# Designing a minibinder for a Streptomyces DUF3515 protein

A proline marks the point where a loop runs into a strand of alternating glycines and valines in the target, a DUF3515 domain-containing protein from Streptomyces. A 63-residue minibinder pairs its third strand with that strand and lays its second helix against the proline.

Target sequence: MLMAAAGCSSSSDADTGAAVPSPSAKEAAACAALDKALPDSVAGQKRHDPTPDSPLTARWGNGDAEIVLRCGIPRPEEMSDPTLPGVGVEGVDWTVQQRAEGPRFITQYRDPYVELLTGKRYANDASVLQPFGAPIQQAIAKTV

Starting binder: GPPKFVEIRASGNTLYFRDENGHEFTLRYLLIDMEEFLREYRAEPDPGNVFEYFLEFVERLRR

Folding the sequences together gives this model.
């Protein structure tokens, strides 16, 4: 029976848009602390977490206003690209990656890595990052 | 519409700016001189906000 390969891949891709990361136990503890500190609303959008439920993921809003957080992703290959621009907000530095679906932000200089997938509404809006600053500073230590 | 950013200043590879509520932001890009970038931004007719212009500028450099 070929159960393992199909289950893992399909579940990650087909879900409500948030594949759950698999960090170490220490990283997962930091992510759980972050989850507890995350706001109920971001940019006017109410929180409603993706399926499956996890302290490693969060979501606000839907469609073009959607914001999906993943905590504890593996080190993205982009972090080795010196030409990727950065944005700093509230003491947290992020890489910025333009996408057709909207900007993608990944924390710099912190472990574990936090990713935000944001919808098209935020294409020119660095302020979307502001409410994540204090929670990330509280829960996730800088590496430098 | 897109948010407005103000008090824009440049130093080295870092651009500093604020939103209308006074929150502080930075942009960093190691391949450009931000003073030159800011001069071009200010000379551009209808550039959009500085964050939008910066991301489009970087996209053109990376292609």
């Amino acid at each position: 029976m070929l159960m393992a390969a199909a289950g893992c891949s399909s579940s990650s891709d087909a879900d409500t848009g948030a594949a759950v990361p698999s960090p170490s136990a220490k990283e997962a503890a930091a992510c759980a602390a972050l989850d507890k500190a995350l706001p109920d609303s971001v940019a006017g959008q109410k929180r409603h977490d993706p399926t499956p439920d996890s302290p490693l993921t969060a979501r606000w809003g839907n469609g073009d206003a959607e914001i999906v957080l993943r905590c504890g992703i593996p080190r993205p290959e982009e972090m080795s690209d010196p030409t990727l621009p950065g944005v700093g907000v509230e003491g947290v530095d992020w890489t910025v990656q333009q996408r057709a679906e909207g900007p993608r932000f990944i924390t710099q200089y912190r472990d574990p890595y936090v990713e935000l997938l944001t919808g098209k509404r935020y294409a020119n809006d660095a302020s979307v990052l502001q409410p994540f600053g204090a929670p990330i500073q509280q829960a996730i230590a800088k590496t430098v | 519409g897109p948010p407005k950013f103000v008090e824009i200043r440049a130093s080295g590879n870092t651009l500093y700016f604020r939103d209308e509520n006074g929150h502080e932001f930075t942009l960093r890009y190691l391949l450009i001189d931000m003073e030159e970038f800011l001069r071009e931004y200010r000379a551009e007719p209808d550039p959009g906000n500085v964050f939008e212009y910066f991301l489009e500028f970087v996209e053109r450099l990376r292609r």

All structures and mutation effects here are inferred from computer predictions, not measured. Each step makes one mutation in the binder and compares the result with the reference, the best design so far.

1. Is F51Y predicted to weaken binding? No, the prediction is stronger binding, and this variant becomes the reference. On the binder's second helix, F51 lies against target residues N124, D125 and A126. Tyrosine keeps these neighbors and also reaches target V87, although binder P3 loses its contact with D125 and binder N49 its hydrogen bond to the N124 backbone. The slightly longer side chain may fit better between the target's strand and loop.

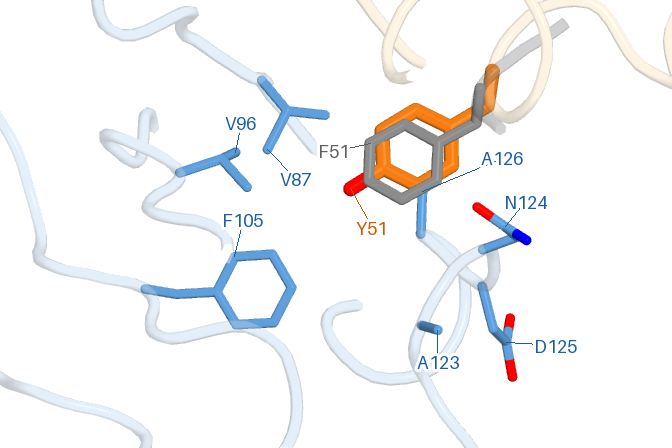
F51Y near target V87, N124, D125 and A126, with the old side chain in gray, the new one in orange and target residues in blue. Only one of the repeated predictions is pictured each time, with dashes for its possible hydrogen bonds; some don't hold up in repeat predictions, and the text doesn't count them.

2. Is the D19H variant likely to gain or lose affinity? It is predicted to lose affinity, so D19 stays. From the binder's second strand, aspartate hydrogen-bonds to target Q130. Histidine gives up that bond and only grazes target D125 and S127. A new hydrogen bond between binder H23 and target E90 apparently does not make up the loss.

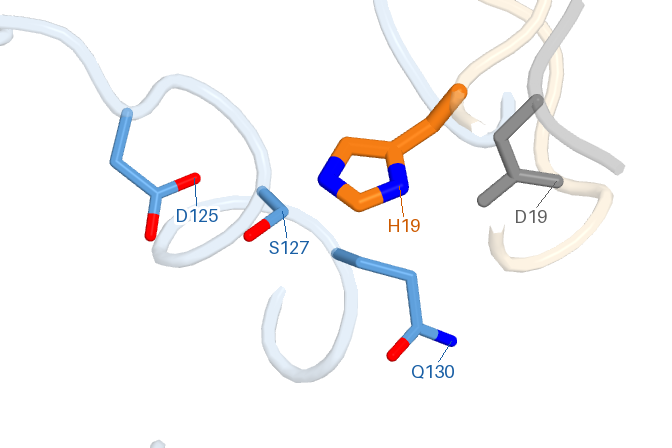
D19H with target D125, S127 and Q130.

3. Might E24D be expected to bind more poorly? No, predicted binding is similar, and the reference stands. Either acidic residue at this third-strand position only brushes target G88, V89 and E90, which may be why shortening the side chain matters little.

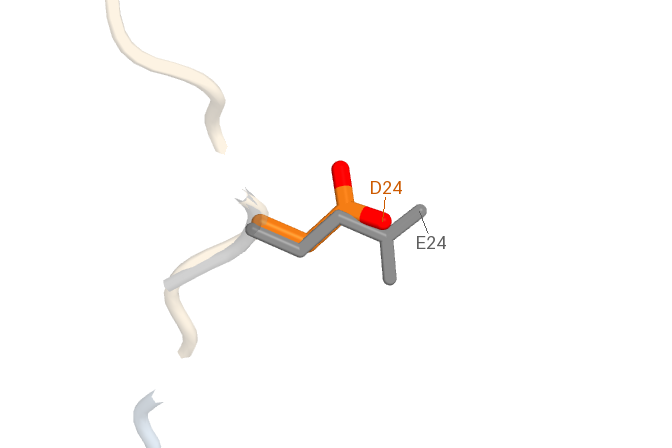
E24D, with no target residue close enough to be drawn.

4. Does Y51W make for a weaker binder in the prediction? Yes, far weaker, and Y51 is kept. Tryptophan still meets target V87, N124 and A126 and adds a hydrogen bond to the N124 backbone, but loses contact with D125. Elsewhere, binder L55 settles against N124, while binder R62 loses its salt bridge to target D81. The double ring may be too bulky for a space that suits tyrosine, shifting how the helix sits.

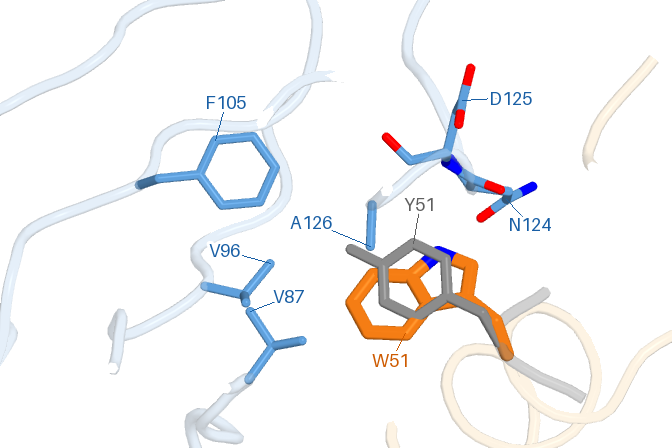
Y51W among target V87, N124, D125 and A126.

5. Should E52T raise or lower affinity? Probably neither: modelled affinity holds, and E52 remains. Glutamate and threonine both rest against target N124 from the second helix, suggesting that this contact needs neither a negative charge nor a long side chain.

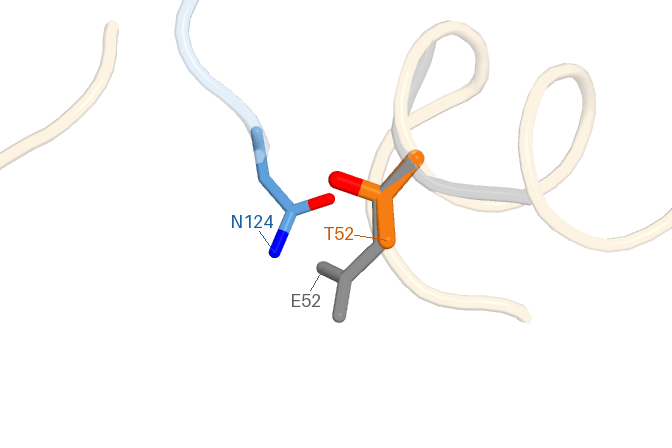
E52T beside target N124.

6. Would poorer binding be expected from L30P? No, computed binding is about the same, and the mutation is not carried forward. Leucine in this binder loop has no consistent target contact, and proline only skims target P82. The loop seems to tolerate a more constrained backbone without profiting from it.

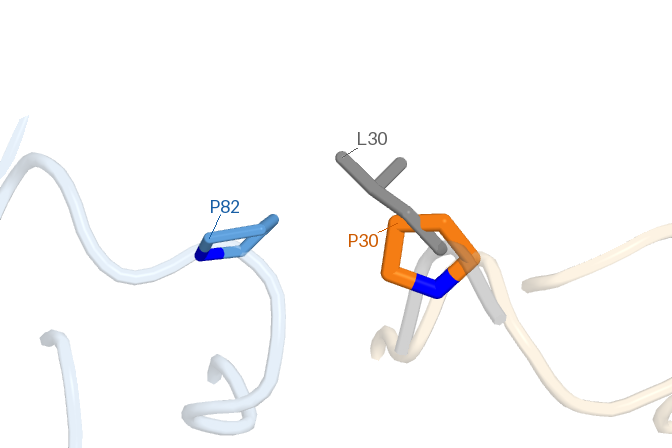
L30P near target P82.

7. Is the binder predicted to be weaker with Y29F? Not weaker, just equivalent, so Y29 stays. Removing the hydroxyl from this loop residue removes a hydrogen bond to the backbone of target T83, while the ring still lies along T83, L84 and P85. That bond appears dispensable.

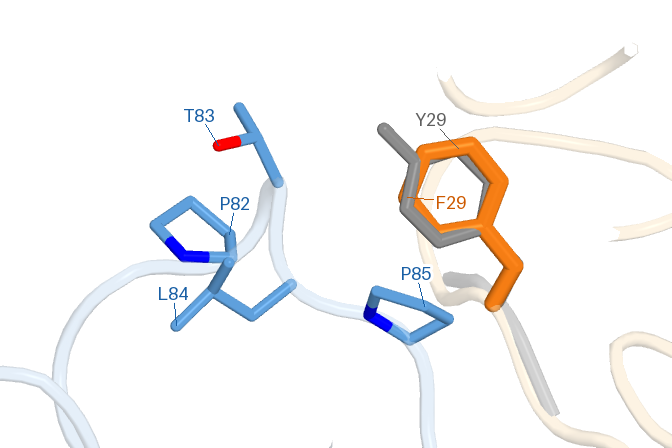
Y29F alongside target T83, L84 and P85.

8. Is R62A likely to gain or lose affinity? Neither is predicted, and the reference is unchanged. At the end of the second helix, arginine forms a salt bridge with target D81, hydrogen-bonds to the backbone and side chain of T83, and leans on T83 and L84. Alanine keeps none of this. Such polar contacts may yield little net benefit, since water competes for them and a flexible side chain must be held still.

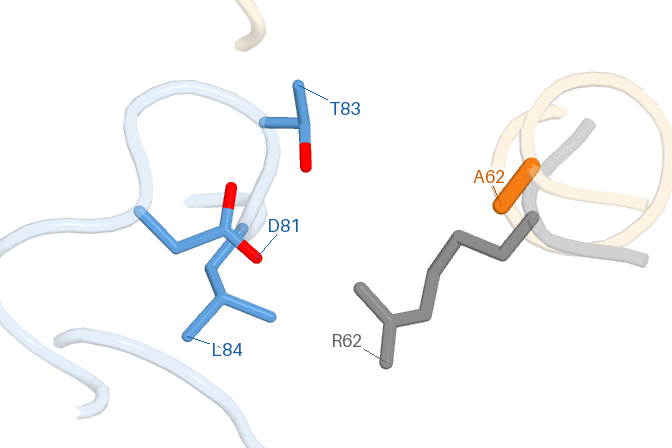
R62A with target D81, T83 and L84.

9. Might F25Y be expected to bind more poorly? No, it is predicted to bind better and becomes the reference, with Y51 retained. On the third strand, phenylalanine touches target V89, A126, S127 and Q130, and tyrosine keeps all but Q130. Elsewhere, binder P2 and P3 come to rest on target D125 and S127, respectively, and binder H23 hydrogen-bonds to target E90. The hydroxyl shows no hydrogen bond of its own to the target, so the benefit may come from how the surrounding residues settle.

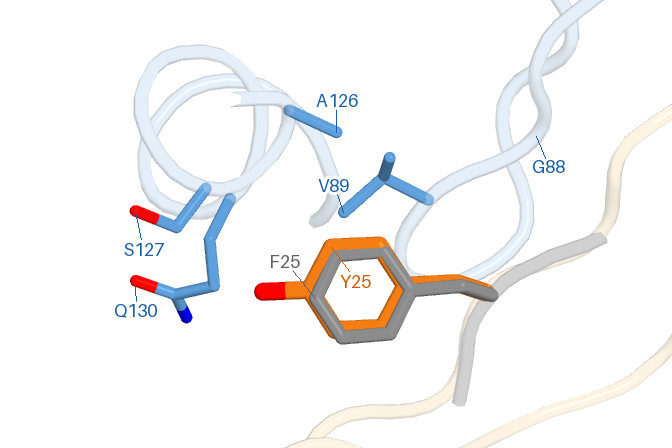
F25Y among target V89, A126, S127 and Q130.

10. With Y25 in place, does E52T weaken predicted binding? No, it is again equivalent and is not kept. Both side chains contact target N124, as in step 5, which supports the view that this helix position is tolerant.

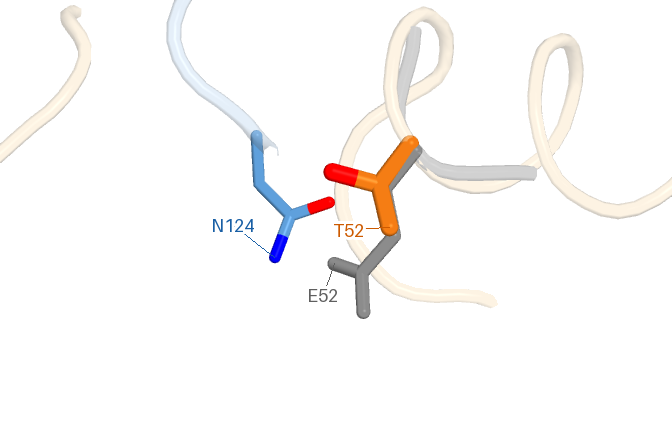
E52T next to target N124.

11. Which way is R62Q likely to move affinity? The computed affinity holds, and R62 remains. Glutamine stays against target T83 and keeps the hydrogen bond to its backbone, but loses the bond to its side chain and the salt bridge to target D81. As with alanine, the positive charge appears unnecessary.

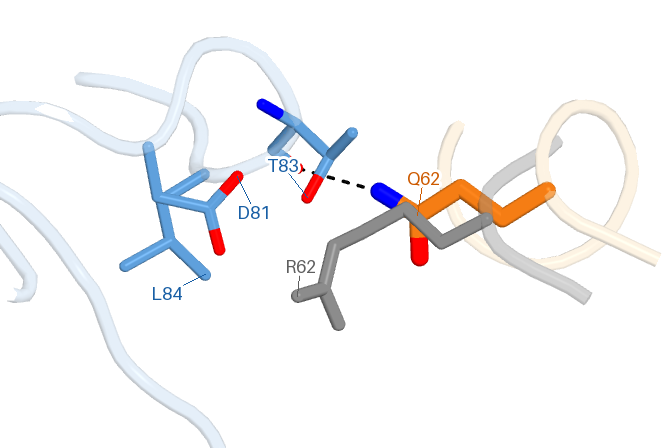
R62Q with target D81, T83 and L84.

12. Could Y25Q be expected to bind less well? Yes, much poorer binding is expected, so Y25 stays. Glutamine holds on to target V89 but loses A126 and S127. The contacts that binder P2, P3 and H23 gained in step 9 also vanish. A flexible polar side chain probably cannot replace the broad ring that spans the target's strand and helix.

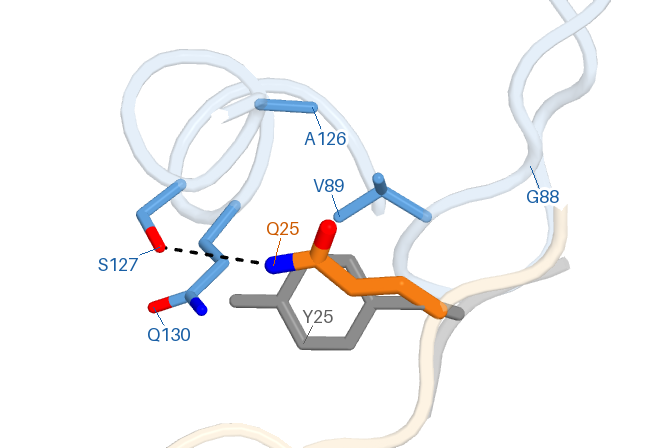
Y25Q near target V89, A126 and S127.

13. Is Y25W predicted to give a weaker binder? Yes, though the drop is smaller than with glutamine, and the reference stands. Tryptophan retains target V89, A126 and S127 and adds V87, but binder P3 leaves S127 and binder R62 loses its salt bridge to target D81. That bridge was dispensable in steps 8 and 11, so the likelier cause is a large ring disturbing the overall fit.

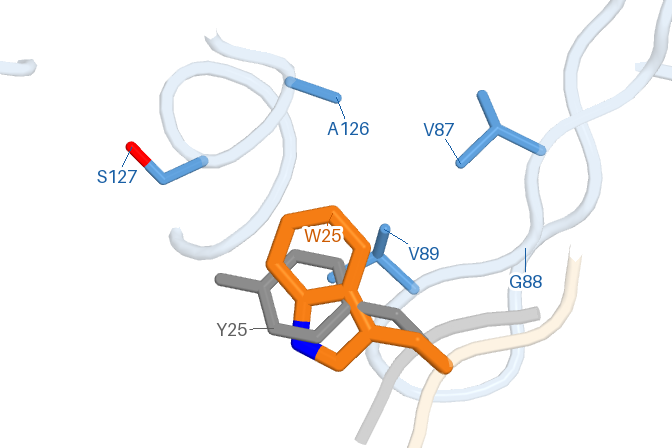
Y25W among target V87, V89, A126 and S127.

14. Is the F57R variant likely to gain or lose affinity? It is predicted to gain, and R57 joins Y25 and Y51 in the reference. Neither residue at this second-helix position has a lasting contact with the target, and binder H23 loses its hydrogen bond to target E90. The contacts do not explain this result.

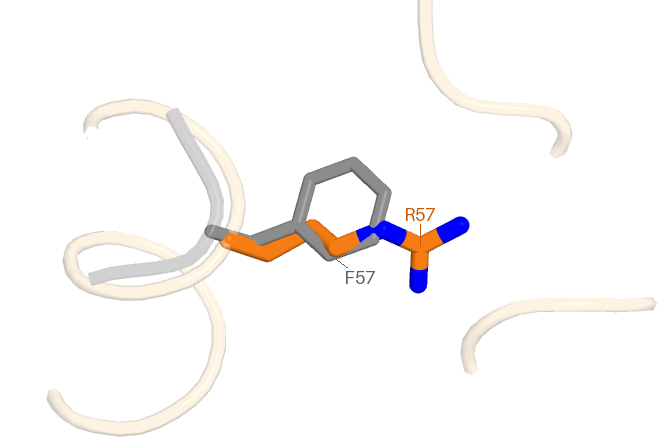
F57R, with no target residue near enough to be drawn.

15. Might poorer binding be expected with R28N? No, modelled binding is similar, and R28 is retained. Arginine on the third strand lies against target D93, forms a salt bridge with it and hydrogen-bonds to target Q108. Asparagine loses these but preserves the backbone hydrogen bond with target G86. The strand pairing may be what matters here.

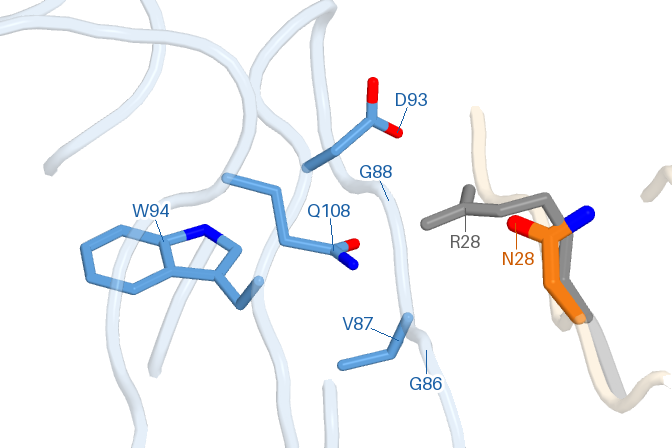
R28N with target G86, D93 and Q108.

16. Does L55M weaken the predicted binding? No, it comes out equivalent, so L55 stays. In the reference, this second-helix leucine only grazes target P85, Q98, A123 and N124, whereas methionine sits more firmly against P85, V96 and Q98. The cost of ordering a more flexible side chain may offset the closer fit.

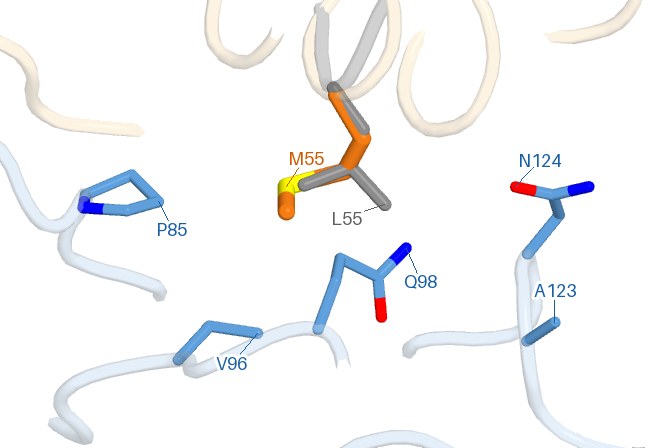
L55M near target P85, V96 and Q98.

17. Should Y29M gain or lose affinity? Likely neither: predicted affinity holds, and the reference stands. Methionine still touches target T83 but loses the hydrogen bond to its backbone and the contacts with L84 and P85. Other binder residues may compensate, as L31 meets target T83, L55 meets V96, and N49 hydrogen-bonds to the N124 backbone.

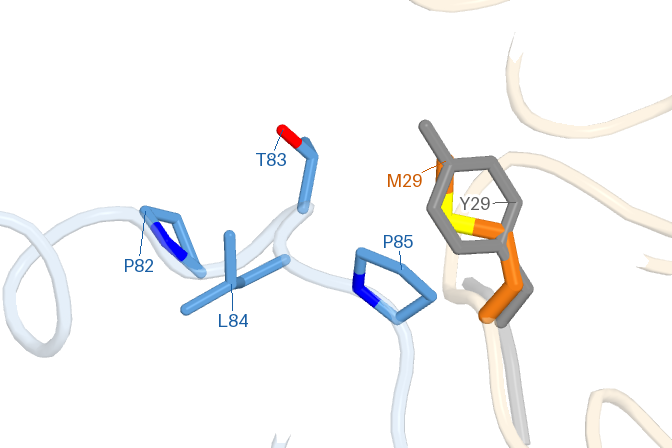
Y29M alongside target T83, L84 and P85.

The best design is the reference from step 14, carrying F25Y, F51Y and F57R. It is predicted to bind far better than the start, and its interface is modelled with confidence.

Final binder: GPPKFVEIRASGNTLYFRDENGHEYTLRYLLIDMEEFLREYRAEPDPGNVYEYFLERVERLRR

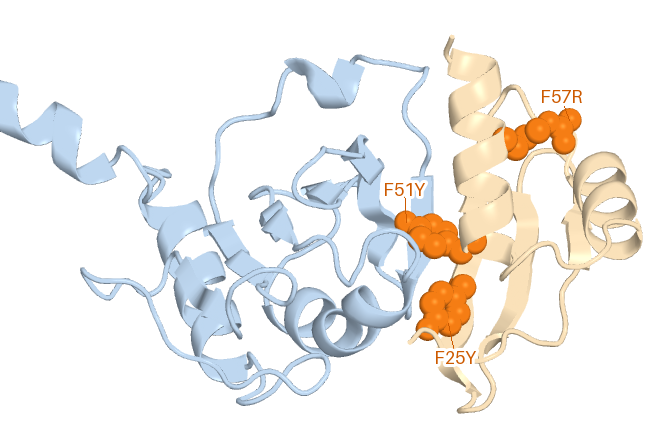
The final complex, with the target in pale blue, the binder in pale orange and side chains that differ from the start as orange spheres.

Against this target, the predictions favor a paired strand supported by well-sized aromatic rings. The backbones of binder residues 24, 26 and 28 pair with target E90, G88 and G86. Binder L27 covers target V87, and binder F54 and V58 cover P85, though these nonpolar residues were not varied. Tyrosine is the best residue tried at binder position 25, against target V89, A126 and S127, and at position 51, against V87 and N124 through A126. Position 19 prefers aspartate, which can hydrogen-bond to target Q130, over histidine. Position 57 prefers arginine over phenylalanine without any consistent target contact.

Binder positions 24, 28, 29, 30, 52, 55 and 62 accept the substitutions tried, even where a salt bridge is lost. The predictions argue against tryptophan at 25 or 51, despite the new contacts it makes, and against trading the ring at 25 for glutamine.